# Antibody substitutions against an LpdD-like protein

The target is an LpdD-like chaperone-like domain-containing protein from Bacillota.

Target sequence: MRPLTYMAGRGRYRIFCRVFATREGYIAHLMGGTRPHVGAVALGLPRPSLKGNYLSATTSVLTLLGHKDDELARPAAATLAASLNSPVVVVAGVHIDGASPEELASLKANTRRAVVGIIKVLHREPQNPGSSK

Starting antibody Fv, numbered sequentially along each chain: VH: QITLKESGPTLVKPTQTLTLTCTFSGFSVDDEFVEVSWIRQPPGKALEWLASIEGDDFKDNNPSLKSRLTVTKDTSKNQVVLTMTNMDPVDTATYYCAREYYDEDKFSPTDIWGQGTLVTVSS VL: DIQMTQSPSSLSTSVGDRVTITCRASQDISDYLAWYQQKPGKAPKLLIYAATNLQSGVASRFSGSGSGTDFTFTISSLQPEDVATYFCQQDYILPPTFGQGTKLEIK

Predicted structure:
Amino acid sequence: MRPLTYMAGRGRYRIFCRVFATREGYIAHLMGGTRPHVGAVALGLPRPSLKGNYLSATTSVLTLLGHKDDELARPAAATLAASLNSPVVVVAGVHIDGASPEELASLKANTRRAVVGIIKVLHREPQNPGSSK
Amino acid sequence: QITLKESGPTLVKPTQTLTLTCTFSGFSVDDEFVEVSWIRQPPGKALEWLASIEGDDFKDNNPSLKSRLTVTKDTSKNQVVLTMTNMDPVDTATYYCAREYYDEDKFSPTDIWGQGTLVTVSS
Amino acid sequence: DIQMTQSPSSLSTSVGDRVTITCRASQDISDYLAWYQQKPGKAPKLLIYAATNLQSGVASRFSGSGSGTDFTFTISSLQPEDVATYFCQQDYILPPTFGQGTKLEIK
Repeated sequence: MRPLTYMAGRGRYRIFCRVFATREGYIAHLMGGTRPHVGAVALGLPRPSLKGNYLSATTSVLTLLGHKDDELARPAAATLAASLNSPVVVVAGVHIDGASPEELASLKANTRRAVVGIIKVLHREPQNPGSSK
Repeated sequence: QITLKESGPTLVKPTQTLTLTCTFSGFSVDDEFVEVSWIRQPPGKALEWLASIEGDDFKDNNPSLKSRLTVTKDTSKNQVVLTMTNMDPVDTATYYCAREYYDEDKFSPTDIWGQGTLVTVSS
Repeated sequence: DIQMTQSPSSLSTSVGDRVTITCRASQDISDYLAWYQQKPGKAPKLLIYAATNLQSGVASRFSGSGSGTDFTFTISSLQPEDVATYFCQQDYILPPTFGQGTKLEIK
């Protein structure tokens, strides 16, 4: 299956979420800026909520370069796993080092936008899957 | 073939509202890799970014002009519209629309600008 | 807003000469800098993005360097068609801002 990508934001705050479907889960890459890298890895596993009427997710995170990439990877993994009802691995490589609280908030907002967008694309069965082209 | 065409009035009186339309062909304004921006250039001065809209309708405005600017998108006409309220002679400028497209295969941006339209604000 | 200061404001030189234009940002913008060319009566055209990367379809005589606050745009051998105004632009912090421009002419 070809990977699907969704883009949100501009400039240094631009986030790409690229998702590759496997037989039993998804691999997602959060990319930001002009220099892709790996800063954190998060695993999301779907589970029933305590109320039992919707899915939530359990997450685990490994941080390679610092704590801030995990602030993007963990919420993305949780949202993707719950929404897709599948295991999801998120690799985050976004330029966050030295980011101010306002800058980090922008990156988090754009990450949420990209994740919501990719979920919509993944749910558009027989629609235009070529939008990933 | 990708084209951008700005349209709207060339003369506006002070206090009036300016409405400019950018019409696109060769791509969709809803494409996830597309961002449309409005930029102006006063005579003899630097370019000034005004506003942008993305494929998911996310919008940004220049904070110095935020209360005066509205950008909207009409997907059915493949158009983006800028509205700027309370025009003043200092707002006299050439107004451009521009499209940035991110080429996923090359990991690089490309851009195309319209030819621009001069808007004069005077009594 | 981040102020972008270009130098020189104008430049007149000969075909075949090396041209150097500088741009200084009022704060660290990493490599989030673009260079644009605007020929008389035409819209701006992107030449260089991320400080150093040549846009597809742009001649190899154009190059960019720098990071942080100090950036340089170079034309290795000036051609007659390079008569234009050149602008730097930062996209590090909203709003994106442009330098005043450098008008390049042939002697």

All structures and changes in binding described here are predicted, not measured.

## Trial 1: VL aspartate 91 to glutamate, tyrosine 92 to histidine

Problem: Do these CDR-L3 substitutions render the antibody less effective at binding?

Solution: Yes, it is predicted to be less effective, so the start remains the parent sequence. Neither version docks reliably, leaving no contacts to explain why.

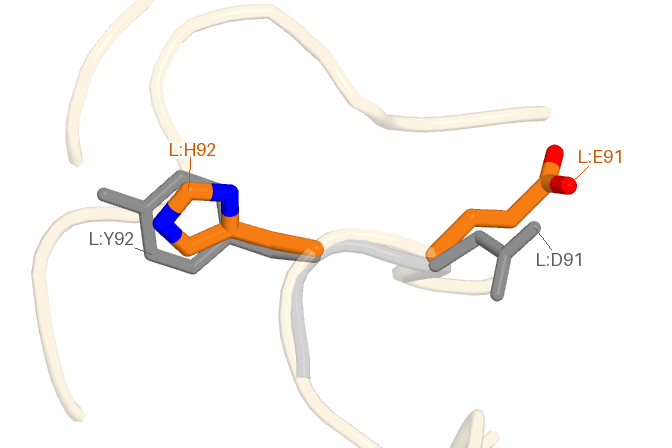
VL aspartate 91 to glutamate and tyrosine 92 to histidine, overlaid, with old side chains gray, new ones orange and target residues (absent here) blue. In every panel, a dashed line is a polar contact in that particular model; only those that persist from model to model count as bonds in the text.

## Trial 2: VH tyrosine 102 to glutamine; VL aspartate 31 to tryptophan, tyrosine 32 to phenylalanine

Problem: Would these CDR-H3 and CDR-L1 substitutions be a gain or a loss for binding?

Solution: A large predicted gain, and all three carry forward. A defined interface appears: VH Gln102 rests against target Tyr6 and Met7, hydrogen-bonding to the latter's backbone, a role that suits an amide. VL Phe32 covers target Gly11, while VL Trp31 makes no lasting contact. Their individual contributions are unresolved.

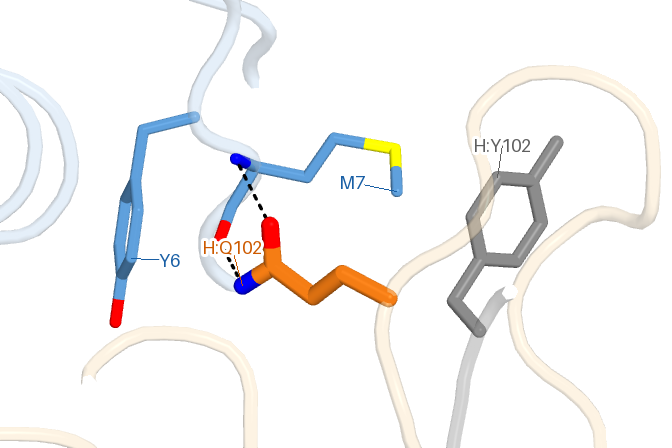
VH tyrosine 102 to glutamine, overlaid beside target Tyr6 and Met7.

## Trial 3: VH phenylalanine 58 to aspartate, glutamine 102 to isoleucine

Problem: Would you call the result a stronger or weaker binder?

Solution: Far weaker in prediction, with no reliable placement. VH Phe58 no longer offers target Arg113 and Val116 a ring, and isoleucine's side chain cannot hydrogen-bond to target Met7.

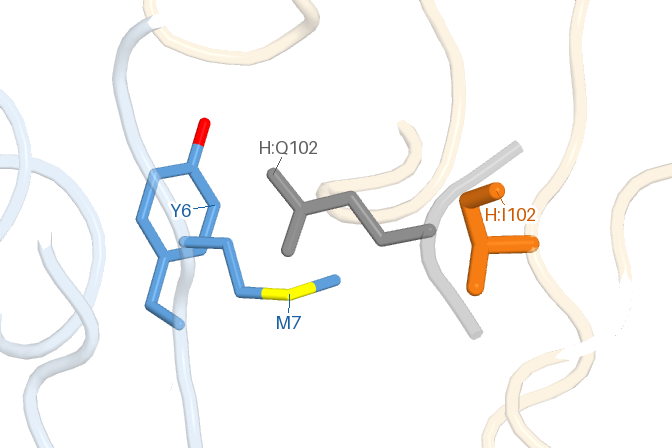
VH glutamine 102 to isoleucine, overlaid beside target Tyr6 and Met7.

## Trial 4: VH glycine 55 to tyrosine; VL tyrosine 92 to phenylalanine, isoleucine 93 to methionine

Problem: In your opinion, do these substitutions push affinity up or down?

Solution: Predicted affinity goes sharply down, and docking becomes uncertain. Of the original three, only VL Tyr92 makes steady contact, packing and hydrogen-bonding with target Arg12. Losing its hydroxyl may hurt, as may the bulk replacing VH Gly55.

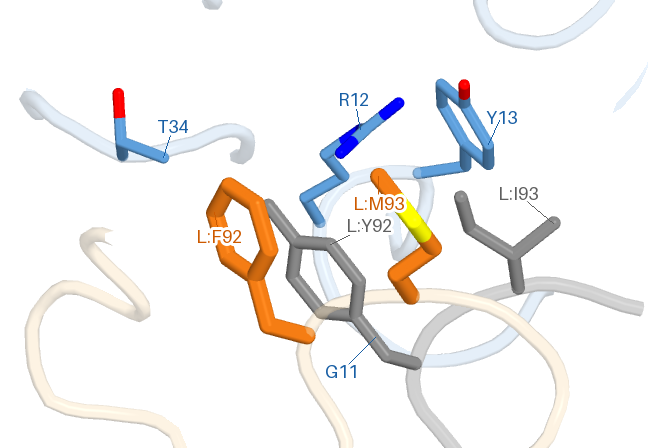
VL tyrosine 92 to phenylalanine and isoleucine 93 to methionine, near target Arg12.

## Trial 5: VH phenylalanine 107 to glycine, aspartate 111 to serine; VL serine 30 to tyrosine, phenylalanine 32 to tyrosine

Problem: Does this combination make binding less effective?

Solution: Yes, far less in the model, with no dependable complex. In the parent sequence, the VH Phe107 backbone hydrogen-bonds to target Arg14 and VL Phe32 meets target Gly11. These contacts do not identify a cause.

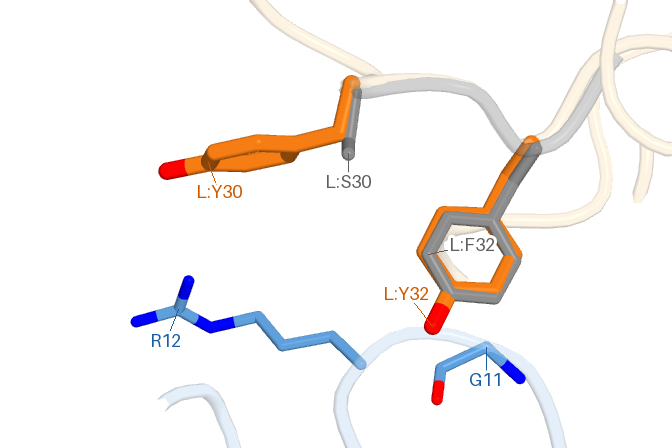
VL phenylalanine 32 and serine 30, each to tyrosine, overlaid near target Gly11 and Arg12.

## Trial 6: VH phenylalanine 33 to isoleucine, glutamate 100 to aspartate

Problem: Would these smaller side chains be a gain or a loss?

Solution: A large predicted loss, leaving the placement unsettled. VH Phe33 in CDR-H1 lies against target Tyr6 and Val121, and VH Glu100 forms a salt bridge with target Arg10. Their replacements may fall short of these partners.

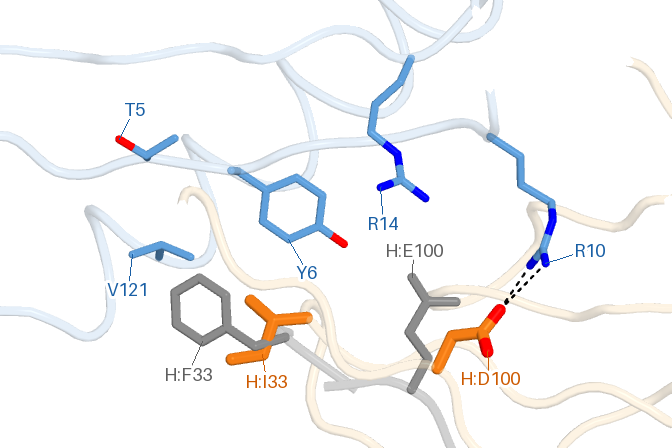
VH phenylalanine 33 to isoleucine and glutamate 100 to aspartate, near target Tyr6, Arg10 and Val121.

## Trial 7: VH glutamate 32 to glycine, glutamate 35 to aspartate, phenylalanine 58 to aspartate

Problem: With these substitutions, is the binder stronger or weaker?

Solution: Much weaker, as computed, without credible docking. Glycine removes the side chain meeting Lys120, Val121 and Arg124 on the target's helix. The VH Glu35 bridge to target Arg10 and the packing of VH Phe58 are also at stake.

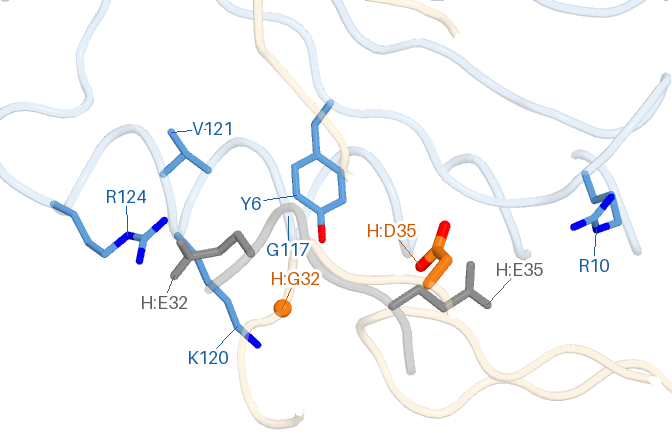
VH glutamate 32 to glycine and glutamate 35 to aspartate, near target Arg10, Lys120 and Arg124.

## Trial 8: VH glutamate 54 to tryptophan, aspartate 56 to tyrosine, lysine 59 to glutamate, serine 108 to tyrosine

Problem: Do you expect affinity to move up or down?

Solution: Down, by prediction. In CDR-H2, VH Trp54 trades a hydrogen bond with target Tyr6 for packing against Tyr6, Ala8 and Arg113, and VH Tyr56 reaches target Lys120. However, VH Glu104 loses target Thr5 and Arg18, suggesting that added bulk disturbs the fit elsewhere.

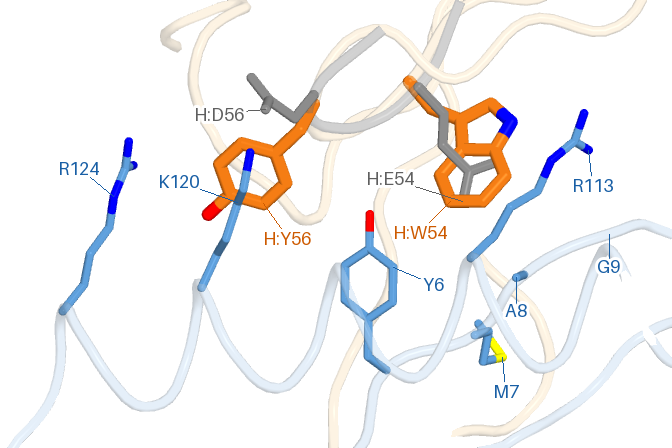
VH glutamate 54 to tryptophan and aspartate 56 to tyrosine, near target Tyr6, Arg113 and Lys120.

## Trial 9: VH glutamate 32 to tyrosine; VL phenylalanine 32 to tyrosine

Problem: Do these tyrosines render the binder less effective?

Solution: No, it is predicted to be more effective, and both join the parent sequence. VH Tyr32 exchanges a salt bridge with target Arg124 for packing, keeping its other contacts. VL Tyr32 adds a hydrogen bond to the target's Gly33 backbone. Elsewhere some contacts vanish, while VH Asp56 and Glu104 gain bridges to target Arg113 and Arg2, respectively.

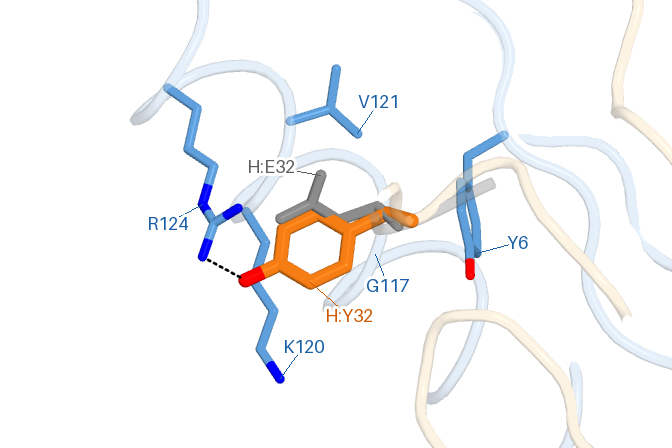
VH glutamate 32 to tyrosine, near target Lys120, Val121 and Arg124.

## Trial 10: VL tyrosine 32 to glycine, aspartate 91 to glycine, proline 96 to glutamate

Problem: Would this set be a gain or a loss for binding?

Solution: Neither, in the model, so the parent sequence stays. VL position 32 loses its contacts. Target Arg10 loses bridges to VL Asp91 and VH Glu100 but gains VL Glu96 and VH Asp60, which may compensate.

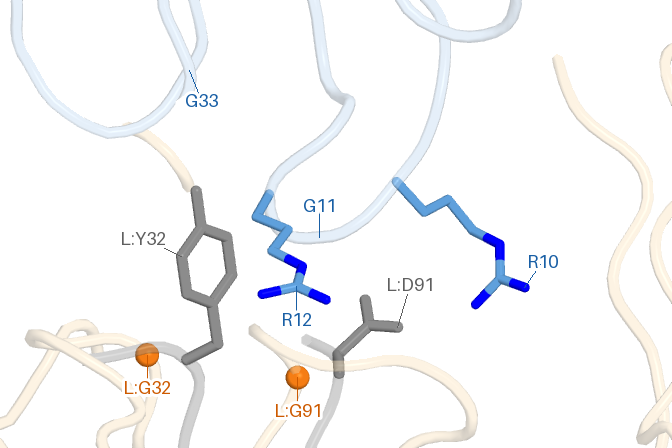
VL tyrosine 32 and aspartate 91, each to glycine, near target Arg10, Gly11 and Gly33.

## Trial 11: VH aspartate 30 to tryptophan; VL tyrosine 92 to glutamate

Problem: Would you call this variant stronger or weaker?

Solution: Far weaker by prediction, with no settled orientation. VH Asp30 only grazes target Arg124, whereas VL Tyr92 lies along target Arg12. Charge may be a poor replacement for that ring, though the tryptophan could also interfere.

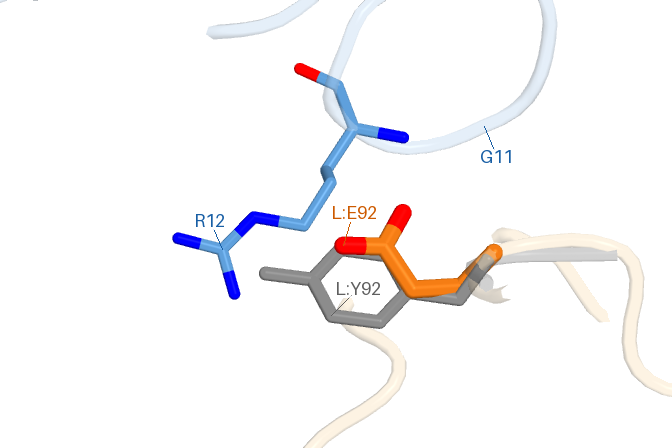
VL tyrosine 92 to glutamate, overlaid near target Gly11 and Arg12.

## Trial 12: VH glutamate 54 to glutamine; VL tryptophan 31 to tyrosine, tyrosine 32 to glutamate, aspartate 91 to isoleucine

Problem: Which way do you think these substitutions push affinity?

Solution: Steeply down, as modelled, and docking is unreliable. The acids bridging target Arg113 (VH Glu54) and Arg10 (VL Asp91) disappear, along with the ring over target Gly11. Unlike in trial 10, no acid arrives at VL position 96, which may matter.

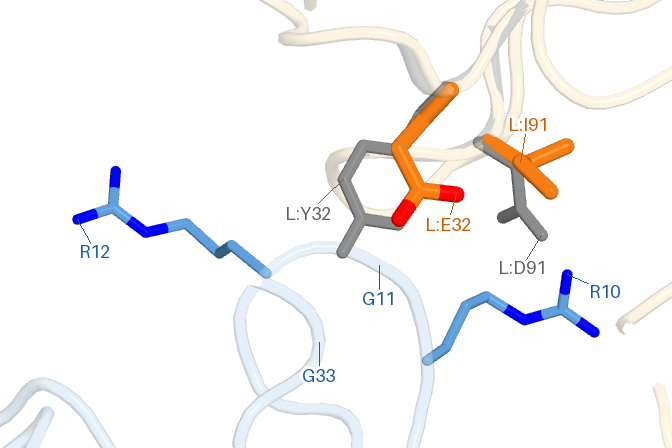
VL tyrosine 32 to glutamate and aspartate 91 to isoleucine, overlaid near target Arg10 and Gly11.

## Trial 13: VH glutamate 54 to aspartate, glycine 55 to serine, glutamine 102 to arginine, aspartate 103 to serine

Problem: Do these substitutions make binding less effective?

Solution: Yes, predicted binding is far less effective. VH Asp54 keeps the bridge to target Arg113, and VH Ser55 and Arg102 add hydrogen bonds to target Tyr6. But VH Arg102 brings positive charge near target Arg113, and repulsion may outweigh those additions.

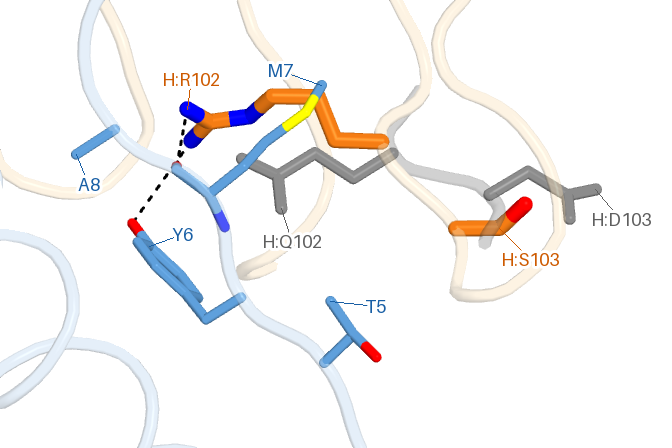
VH glutamine 102 to arginine and aspartate 103 to serine, near target Tyr6 and Met7.

## Trial 14: VH tyrosine 32 to isoleucine, glutamate 35 to aspartate; VL tryptophan 31 to aspartate, isoleucine 93 to aspartate

Problem: Would this combination be a gain or a loss?

Solution: A predicted gain, and all four carry forward. VH Ile32 packs against target Tyr6, Gly117 and Lys120, leaving Val121 and Arg124. VL Asp93 turns packing with target Arg12 into a salt bridge. Either may help, although VH Asp35 gives up the bridge to target Arg10. VL position 31 still lacks steady contact.

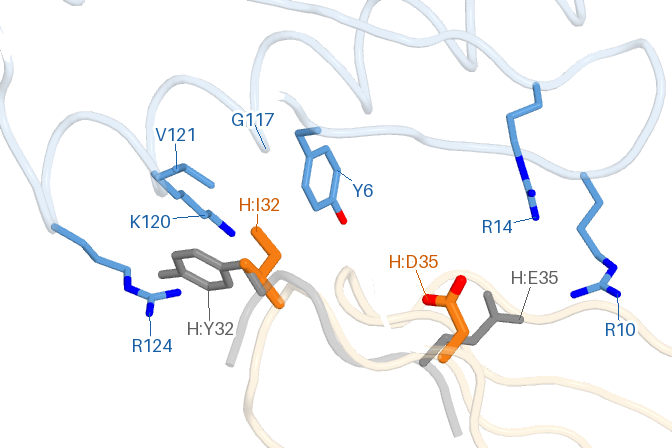
VH tyrosine 32 to isoleucine and glutamate 35 to aspartate, near target Tyr6, Arg10 and Lys120.

## Trial 15: VH phenylalanine 58 to threonine, phenylalanine 107 to tyrosine; VL serine 30 to glutamine

Problem: Is the resulting binder stronger or weaker?

Solution: Neither; predicted binding is comparable, and the parent sequence stands. VH Thr58 adds a hydrogen bond to target Arg113, perhaps offsetting the looser contact of VH Tyr107 with target Phe16. VL Gln30 merely brushes target Thr34.

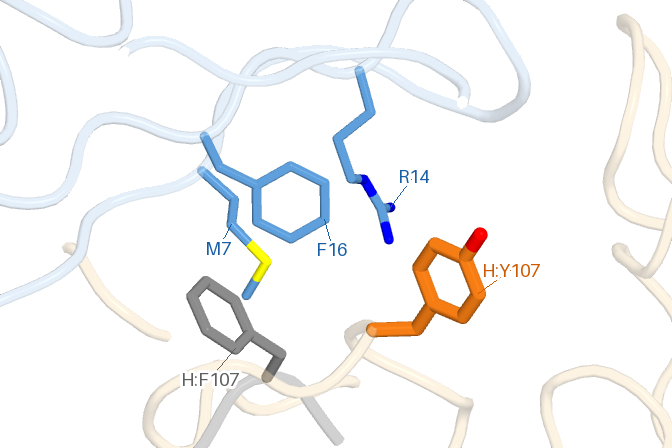
VH phenylalanine 107 to tyrosine, overlaid near target Met7, Arg14 and Phe16.

## Trial 16: VH phenylalanine 33 to tyrosine, phenylalanine 107 to glycine; VL serine 30 to lysine

Problem: In your view, does affinity go up or down?

Solution: Neither, it seems from the prediction, and nothing is retained. VH Tyr33 preserves the ring's packing and hydrogen-bonds to the target's Thr5 backbone. Meanwhile, VH Ile32 loses its backbone bond to target Tyr6, and VH Gly107 releases target Phe16.

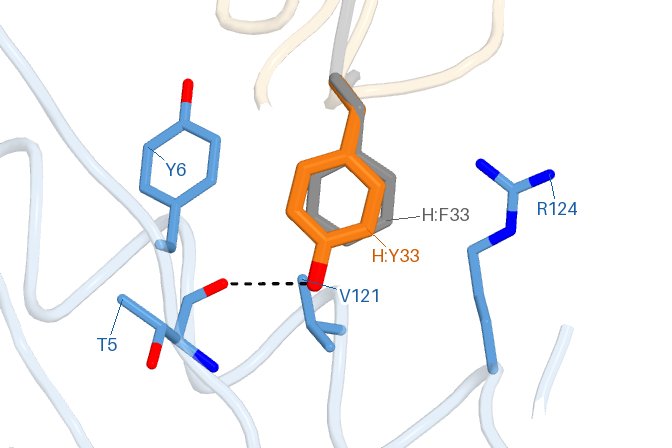
VH phenylalanine 33 to tyrosine, near target Thr5, Tyr6 and Val121.

## Trial 17: VH isoleucine 32 to tyrosine, glutamate 54 to phenylalanine, aspartate 105 to asparagine

Problem: Do these substitutions render the binder less effective?

Solution: No; it is computed to be about equally effective, and the parent sequence stays. VH Phe54 forfeits the bridge to target Arg113, possibly balanced by VH Tyr32 packing and hydrogen-bonding with target Arg124. VH Asn105 only skims target Met7.

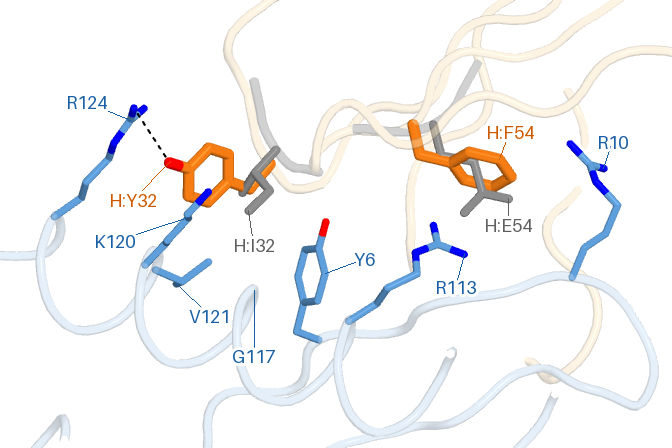
VH isoleucine 32 to tyrosine and glutamate 54 to phenylalanine, near target Arg113 and Arg124.

## What the target wants

The best design, predicted to bind far better than the start, accumulates trials 2, 9 and 14: VH: QITLKESGPTLVKPTQTLTLTCTFSGFSVDDIFVDVSWIRQPPGKALEWLASIEGDDFKDNNPSLKSRLTVTKDTSKNQVVLTMTNMDPVDTATYYCAREYQDEDKFSPTDIWGQGTLVTVSS VL: DIQMTQSPSSLSTSVGDRVTITCRASQDISDYLAWYQQKPGKAPKLLIYAATNLQSGVASRFSGSGSGTDFTFTISSLQPEDVATYFCQQDYDLPPTFGQGTKLEIK

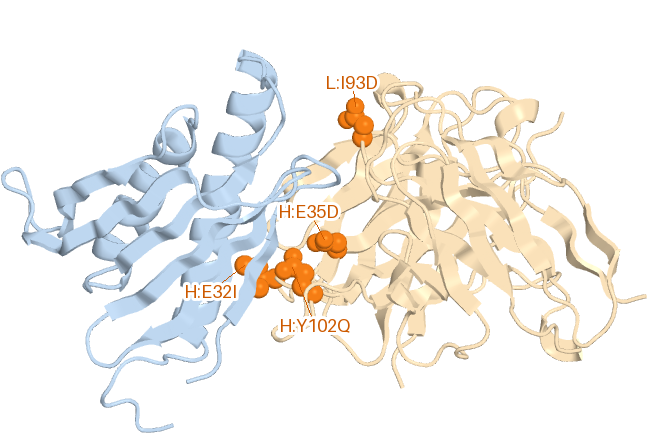
The final complex, with the target pale blue, the binder pale orange and side chains differing from the start as orange spheres.

The predictions favor isoleucine or tyrosine at VH 32 and an aromatic ring at VH 33, set between the target's Tyr6 strand and its helix, with VH Gln102 bonding to the target's Met7 backbone. They also favor acids facing the target's arginines: VH Glu54 and Asp56 for Arg113, VL Asp91 for Arg10, and VL Asp93 for Arg12, which VL Tyr92 also holds.

VH Phe58, VH Phe107 and VL Tyr32 add packing, but like VH Glu54 and VL Asp91, they are replaceable in some combinations. Variants that put glycine at VH 32, remove the ring at VH 33, replace VL Tyr92, or make VH 102 hydrophobic or positive all have poorer predicted binding. Those substitutions look best avoided, although each is tested only alongside others.